# Side-chain swaps in a nanobody against an XRE family regulator

The target was a DNA-binding XRE family transcriptional regulator from *Anaeroplasma bactoclasticum*, possibly a single domain of it.

Target sequence: MRAGTISSIFIGQRIKDLRKNNNETIKDLSKVLNVSEATIYSWEAGQRIPRLELLVNICNKYHVSLDSFVFYEN

Starting nanobody sequence: QVQLQESGGGLVEAGGSLRLSCLGSGLTISSYFMGWFRQAPGKEREFVASISPRGSITNYADSVKGRFTISRDNAKNTVYLQMSSLKPEDTAVYYCAGDRYFGNVVWGQGTQVTVSS

Predicted complex (target, then binder):
Amino acid sequence: MRAGTISSIFIGQRIKDLRKNNNETIKDLSKVLNVSEATIYSWEAGQRIPRLELLVNICNKYHVSLDSFVFYEN
Amino acid sequence: QVQLQESGGGLVEAGGSLRLSCLGSGLTISSYFMGWFRQAPGKEREFVASISPRGSITNYADSVKGRFTISRDNAKNTVYLQMSSLKPEDTAVYYCAGDRYFGNVVWGQGTQVTVSS
């Protein structure tokens, strides 16, 4: 079993990558998730971590697993 | 008593280069996901670059890709940001940040970078 690590910086960049890869603005994502644009910015800047429910919603939106937000390095 | 100390900022002409350093003081950064952020006057702090504990994963803001390189030397307990092809838009206070525990980001005090045209 791999040891995984959670990092607000890593999670933020993963969210930004998913959004950009889908050609979406911060406003687009904030509308889908029903959160403020400031909230999305704070996540992507690594300042705050989304609550678990919101991470699941992000995973469902972009068809990725929660594991994509866990960083692994031997 | 976690502390990060940035250095290497200053004045530089557009097109020039600078290397910023971030020294861990009172902590061993080798287990930290490290990053550089910047804040210009009147703007929100924005992500610049990040690097995983062993350096195998790096990320960059679109605005700096191809011009900035993040690196680390864990033996020296230091993270670097090599900045090249600098533009006036890069003018900001640059902050080092470290994250090992989710939600507990450690911030440095910042170093000023000013790029003149």

The site combined helical target residues, including Ile9, Phe10, Gln13 and Tyr41, with loops around Ser7 and Glu73. The nanobody met it with all three CDR loops and part of its framework (numbering is sequential, not Kabat or IMGT).

Structures and outcomes alike came from computational prediction, not measurement. Each design was built from and compared with the parent, the best sequence up to that point.

## Design 1

S50Y + D99E + G103Q underperformed in silico. In the parent's CDR3, Asp99 hydrogen-bonded to target Ser7, Ser8 and the Ile9 backbone, while Gly103 and CDR2's Ser50 only grazed the target. All three swaps added bulk, so crowding was plausible, but no reliable complex emerged to show it.

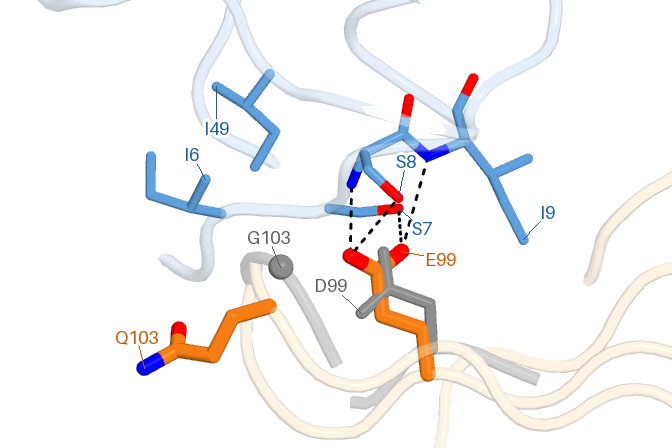
D99E and G103Q near target Ser7, Ser8, Ile9 and Ile49, with old side chains gray, new ones orange and target residues blue. The close-ups each come from a single predicted structure, whose polar contacts are dashed; the discussion ignores those that don't recur across predictions.

## Design 2

With S56G, predicted affinity fell. Ser56 in CDR2 had hydrogen-bonded to target Glu73 through both backbone and side chain. Glycine lacks the hydroxyl and loosens a loop, either of which might have mattered, though the variant's placement was uncertain.

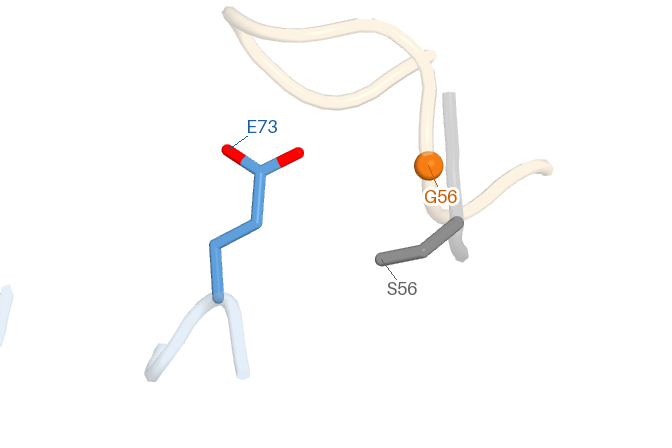
S56G beside target Glu73.

## Design 3

S56K + F102Y + G103A was computed to be unfavorable. Lysine might have paired with target Glu73, but it replaced the serine already bonded there. In CDR3, Phe102 had rested against target Ile6 and Ile49, greasy neighbors for a new hydroxyl. Without a trustworthy structure, the cause stayed open.

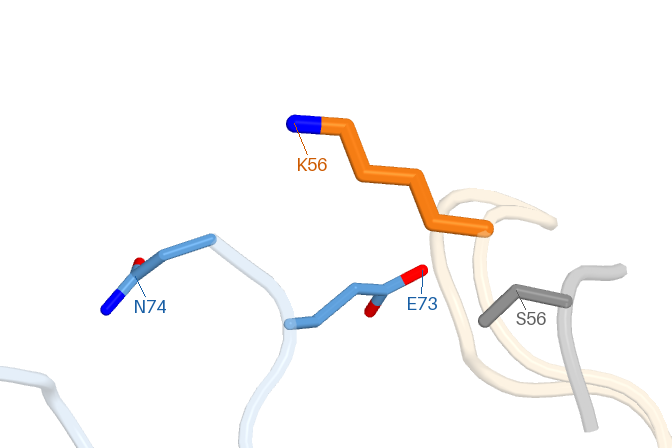
S56K near target Glu73 and Asn74.

## Design 4

Y101G outperformed the parent in silico and was carried forward. CDR3's Tyr101 had only brushed target Ile6, and glycine brushed Ile6 and Ser7. Elsewhere, binder Arg54 gained a hydrogen bond to the target's Glu73 backbone. Shedding a little-used ring may have let the loop settle more comfortably.

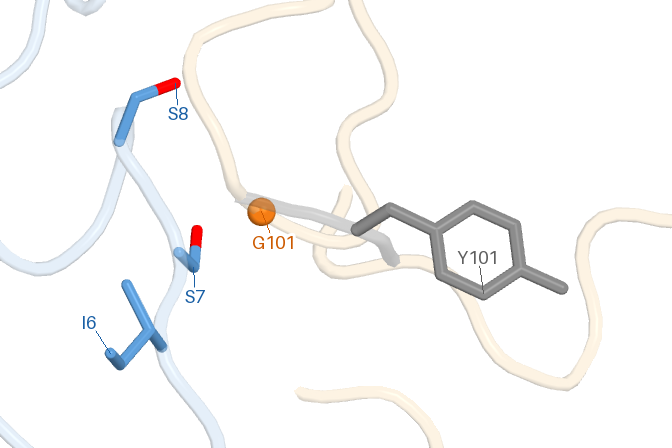
Y101G beside target Ile6, Ser7 and Ser8.

## Design 5

Predicted affinity fell sharply with S50A + A97R, and the complex could not be modelled with confidence. Ser50 and Ala97, at the base of CDR3, had both lain at the edge of target Ile9. A long, charged arginine probably suited that hydrophobic spot poorly, although its effect was not isolated.

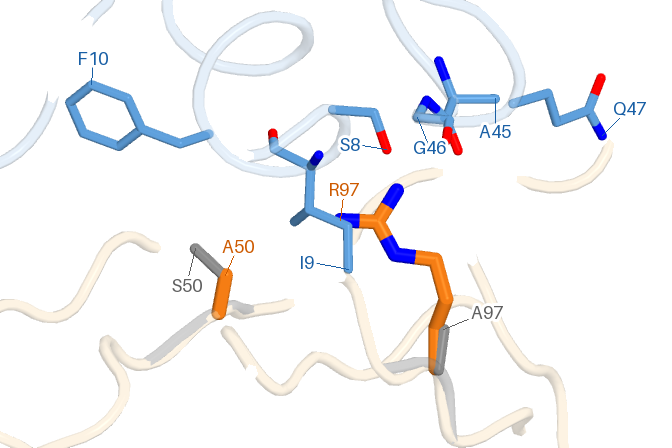
A97R and S50A laid onto the parent's pose, near target Ile9, Ala45 and Gly46.

## Design 6

F33K + D99S was computed to be strongly unfavorable. Phe33 in CDR1 had covered target Ser7, Ile9, Phe10 and Phe71, a largely nonpolar patch ill suited to lysine. Serine also lacked the carboxylate with which Asp99 accepted hydrogen bonds. Either change could explain why no dependable binding mode appeared.

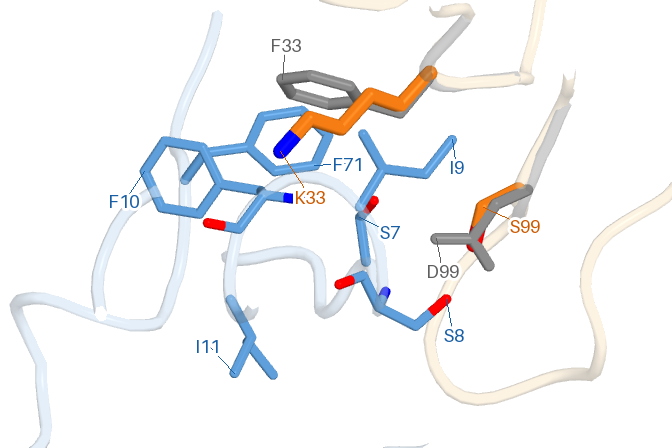
F33K and D99S laid onto the parent's pose, near target Ser7, Ser8, Ile9, Phe10 and Phe71.

## Design 7

S50D + R54T underperformed by a wide margin in silico. CDR2's Arg54 had lain along target Glu73 and Asn74, hydrogen-bonding to the former. Threonine removed that reach and positive charge, while Asp50 would have brought a negative charge near target Ile9. The geometry was too uncertain to separate these explanations.

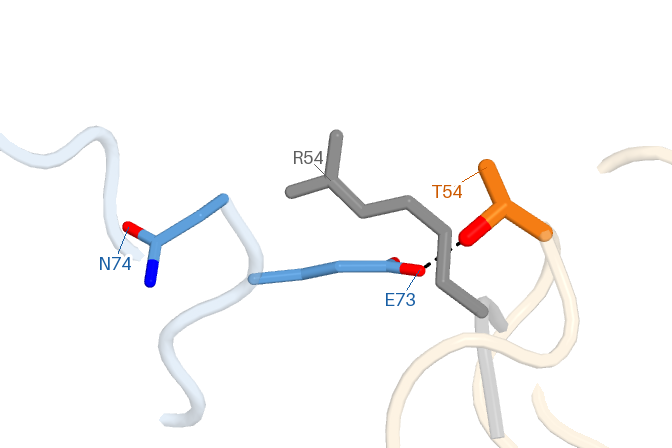
R54T beside target Glu73 and Asn74.

## Design 8

With P53Q + I57Y + N59K, predicted affinity rose sharply, and this became the parent. All three swaps lay in CDR2. Pro53 had leaned on target Phe71, whereas Gln53 hydrogen-bonded to Thr5 and, through its backbone, Glu73. Tyr57 kept isoleucine's contact with target Phe71 and added Phe10. Lys59 retained asparagine's contact with target Gln13 and formed a salt bridge with Asp17.

Aromatic contact and charge pairing plausibly outweighed a lost bond between binder Asp99 and the target's Ile9 backbone, but no single swap could be credited.

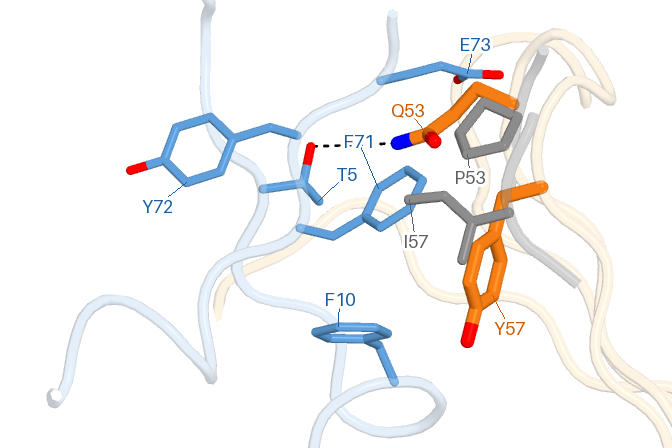
I57Y and P53Q near target Thr5, Phe10, Phe71 and Glu73.

## Design 9

R100N + V105F, both in CDR3, was computed to be favorable and was kept in the new parent. Position 100 stayed peripheral, near target Thr5. Val105 had only skimmed target Ser8 and Gly46, but phenylalanine settled against Ile9, Gly46 and Gln47, suggesting that it filled unused space.

Binder Phe33 and Ser52 also exchanged target Phe71 for Tyr72. Binder Gln53 gained a hydrogen bond to Tyr72, while Ser52 lost its bond to Glu73.

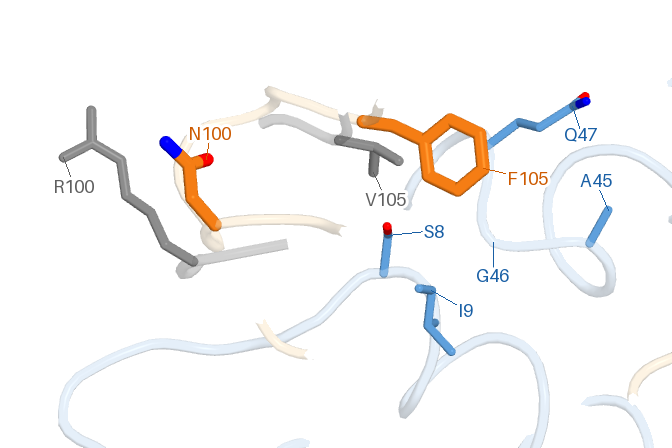
V105F and R100N with target Ile9, Gly46 and Gln47.

## Design 10

F105Y was computed to be highly unfavorable. Tyrosine touched the same target residues, Ile9, Gly46 and Gln47, so local contacts did not explain the size of the effect. Burying an unpartnered hydroxyl may have been costly. Farther away, binder Ser56 lost a hydrogen bond to the target's Glu73 backbone.

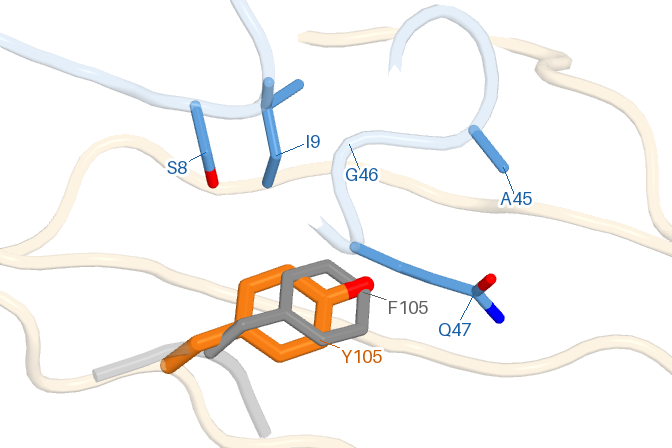
F105Y against target Ile9, Gly46 and Gln47.

## Design 11

F33M lowered predicted affinity steeply. Methionine still reached target Ile9 and Phe10, but lost Ser7 and traded Tyr72 for Phe71. Binder Ser52 and Gln53 also let go of Tyr72. Hydrophobicity alone seemed insufficient here, with a flat, rigid ring fitting better than a flexible chain.

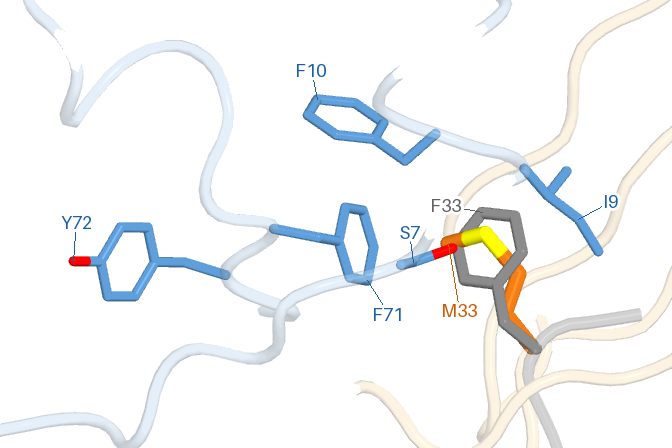
F33M among target Ser7, Ile9, Phe10, Phe71 and Tyr72.

## Design 12

D99P + F102Y + F105V greatly underperformed in silico. Proline could not reproduce Asp99's hydrogen bonds, and neither it nor Tyr102 kept steady contact with the target. Val105 held target Gln47 but lost Ile9 and Gly46. The nanobody shifted position, probably because several CDR3 supports went at once.

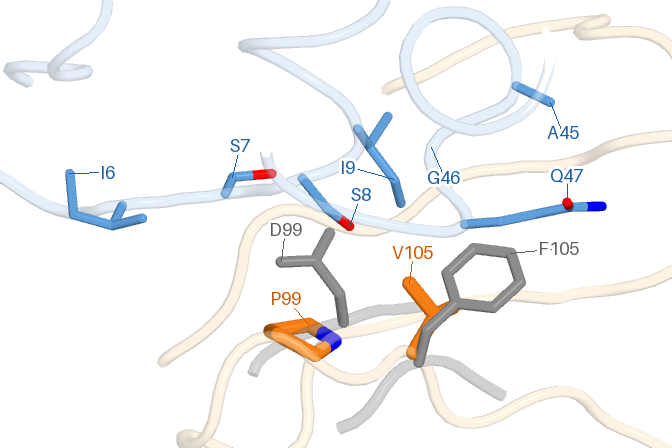
F105V and D99P near target Ser7, Ser8, Ile9, Gly46 and Gln47.

## Design 13

Predicted affinity fell a long way with F102S. In this parent, Phe102 rested on target Thr5, whereas serine found no lasting partner. The binder's contacts with target Tyr72 again gave way to Phe71. The ring may therefore have helped position the nanobody, beyond its modest direct contact.

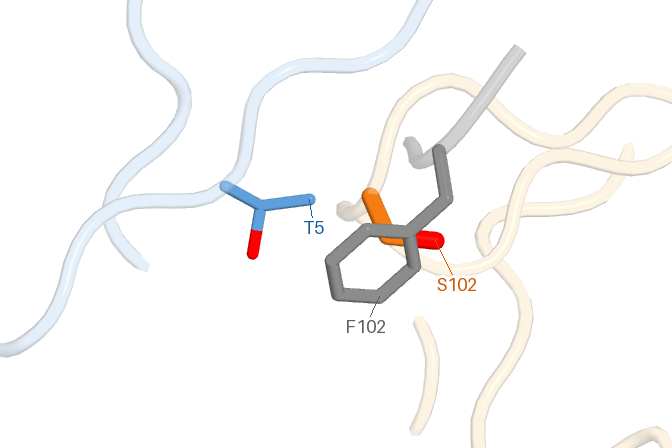
F102S beside target Thr5.

## Design 14

Q53E + K59N + G101S was computed to be unfavorable. Glu53 preserved glutamine's contacts and added a side-chain hydrogen bond to target Asn74, and Ser101 met Thr5. Asn59, however, lost the salt bridge to target Asp17 and most of its contact with Gln13. That loss was a likely cause, though not tested alone.

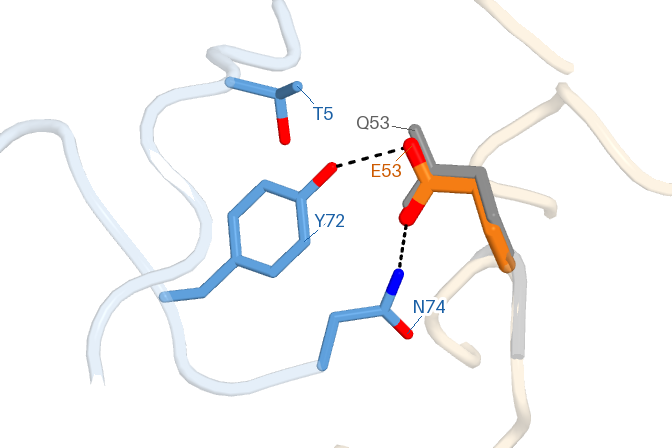
Q53E near target Tyr72 and Asn74.

## Design 15

F33L + A97S + G98A fell far behind the parent in silico and yielded no credible complex. Leucine removed the aromatic ring from the target's Ile9 and Phe10 patch, echoing F33M. The CDR3 swaps added polarity and bulk close to target Ile9 and may also have contributed.

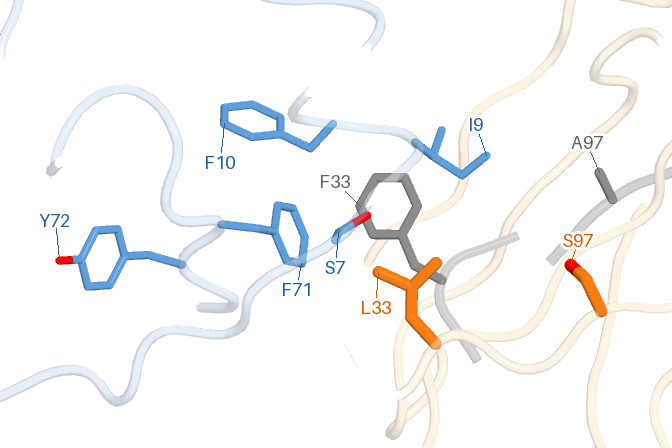
F33L and A97S near target Ile9, Phe10 and Tyr72.

## Design 16

F105L reduced predicted affinity. Leucine kept target Ile9 but lost Gly46 and Gln47, and the binder's Tyr72 contacts again gave way to Phe71. The penalty was milder than with tyrosine, suggesting that this spot tolerated a smaller nonpolar group more readily than an added hydroxyl.

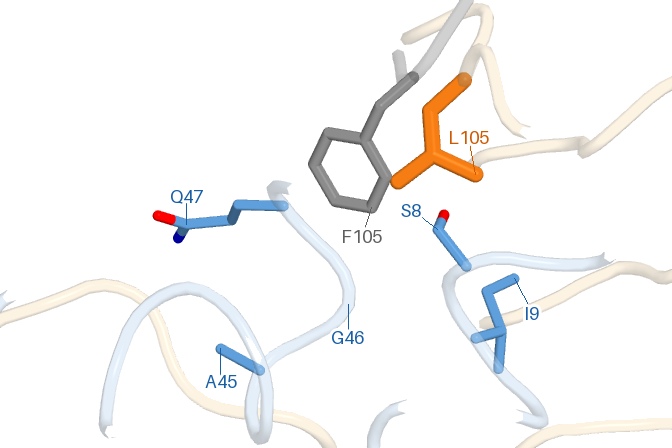
F105L with target Ile9, Gly46 and Gln47.

## Design 17

Y57I + G98P + D99K was computed to be very unfavorable. It removed the ring touching target Phe10, stiffened CDR3 and reversed the charge at position 99. Lysine cannot accept hydrogen bonds as aspartate did from the target's Ser7 to Ile9 stretch, but with no convincing placement, this remained an inference.

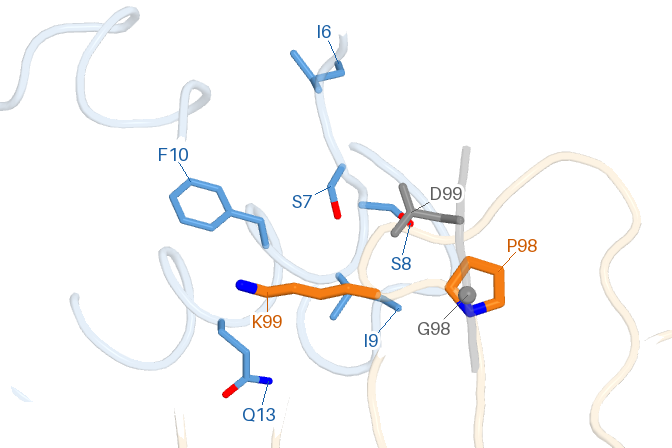
D99K and G98P laid onto the parent's pose, near target Ser7, Ser8 and Ile9.

## The resulting nanobody

Design 9 was the best overall, carrying P53Q + I57Y + N59K + R100N + Y101G + V105F. It far outperformed the start in silico, although its modelled interface was only moderately confident.

Final sequence: QVQLQESGGGLVEAGGSLRLSCLGSGLTISSYFMGWFRQAPGKEREFVASISQRGSYTKYADSVKGRFTISRDNAKNTVYLQMSSLKPEDTAVYYCAGDNGFGNFVWGQGTQVTVSS

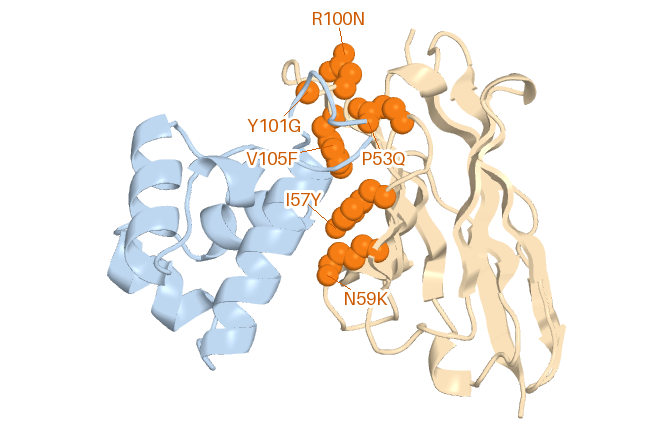
The final complex, with the target pale blue, the binder pale orange and side chains differing from the start as orange spheres.

## What this target wants from a binder

The predictions favored aromatic cover around target Ile9 and Phe10. Single swaps supported phenylalanine at binder positions 33 and 105, and at 102 beside target Thr5. Tyr57, against target Phe10, had support only in combination. Framework residues Phe37, Glu44, Arg45 and Phe47 completed the modelled interface, but were never varied.

Around this core, the predictions favored matched polar groups in the binder: Asp99 for target Ser7 to Ile9, Ser56 near Glu73, Gln53 for Tyr72, Arg54 along Asn74 and Lys59 opposite Asp17. Of these, only Ser56 was tested alone, though every design replacing Asp99 underperformed. At position 101, glycine was preferred to tyrosine.

The predictions argued against removing the ring at 33, 102 or 105, against adding a hydroxyl at 105 and, more tentatively, against placing charged or bulky side chains at 50, 97 or 98, close to target Ile9.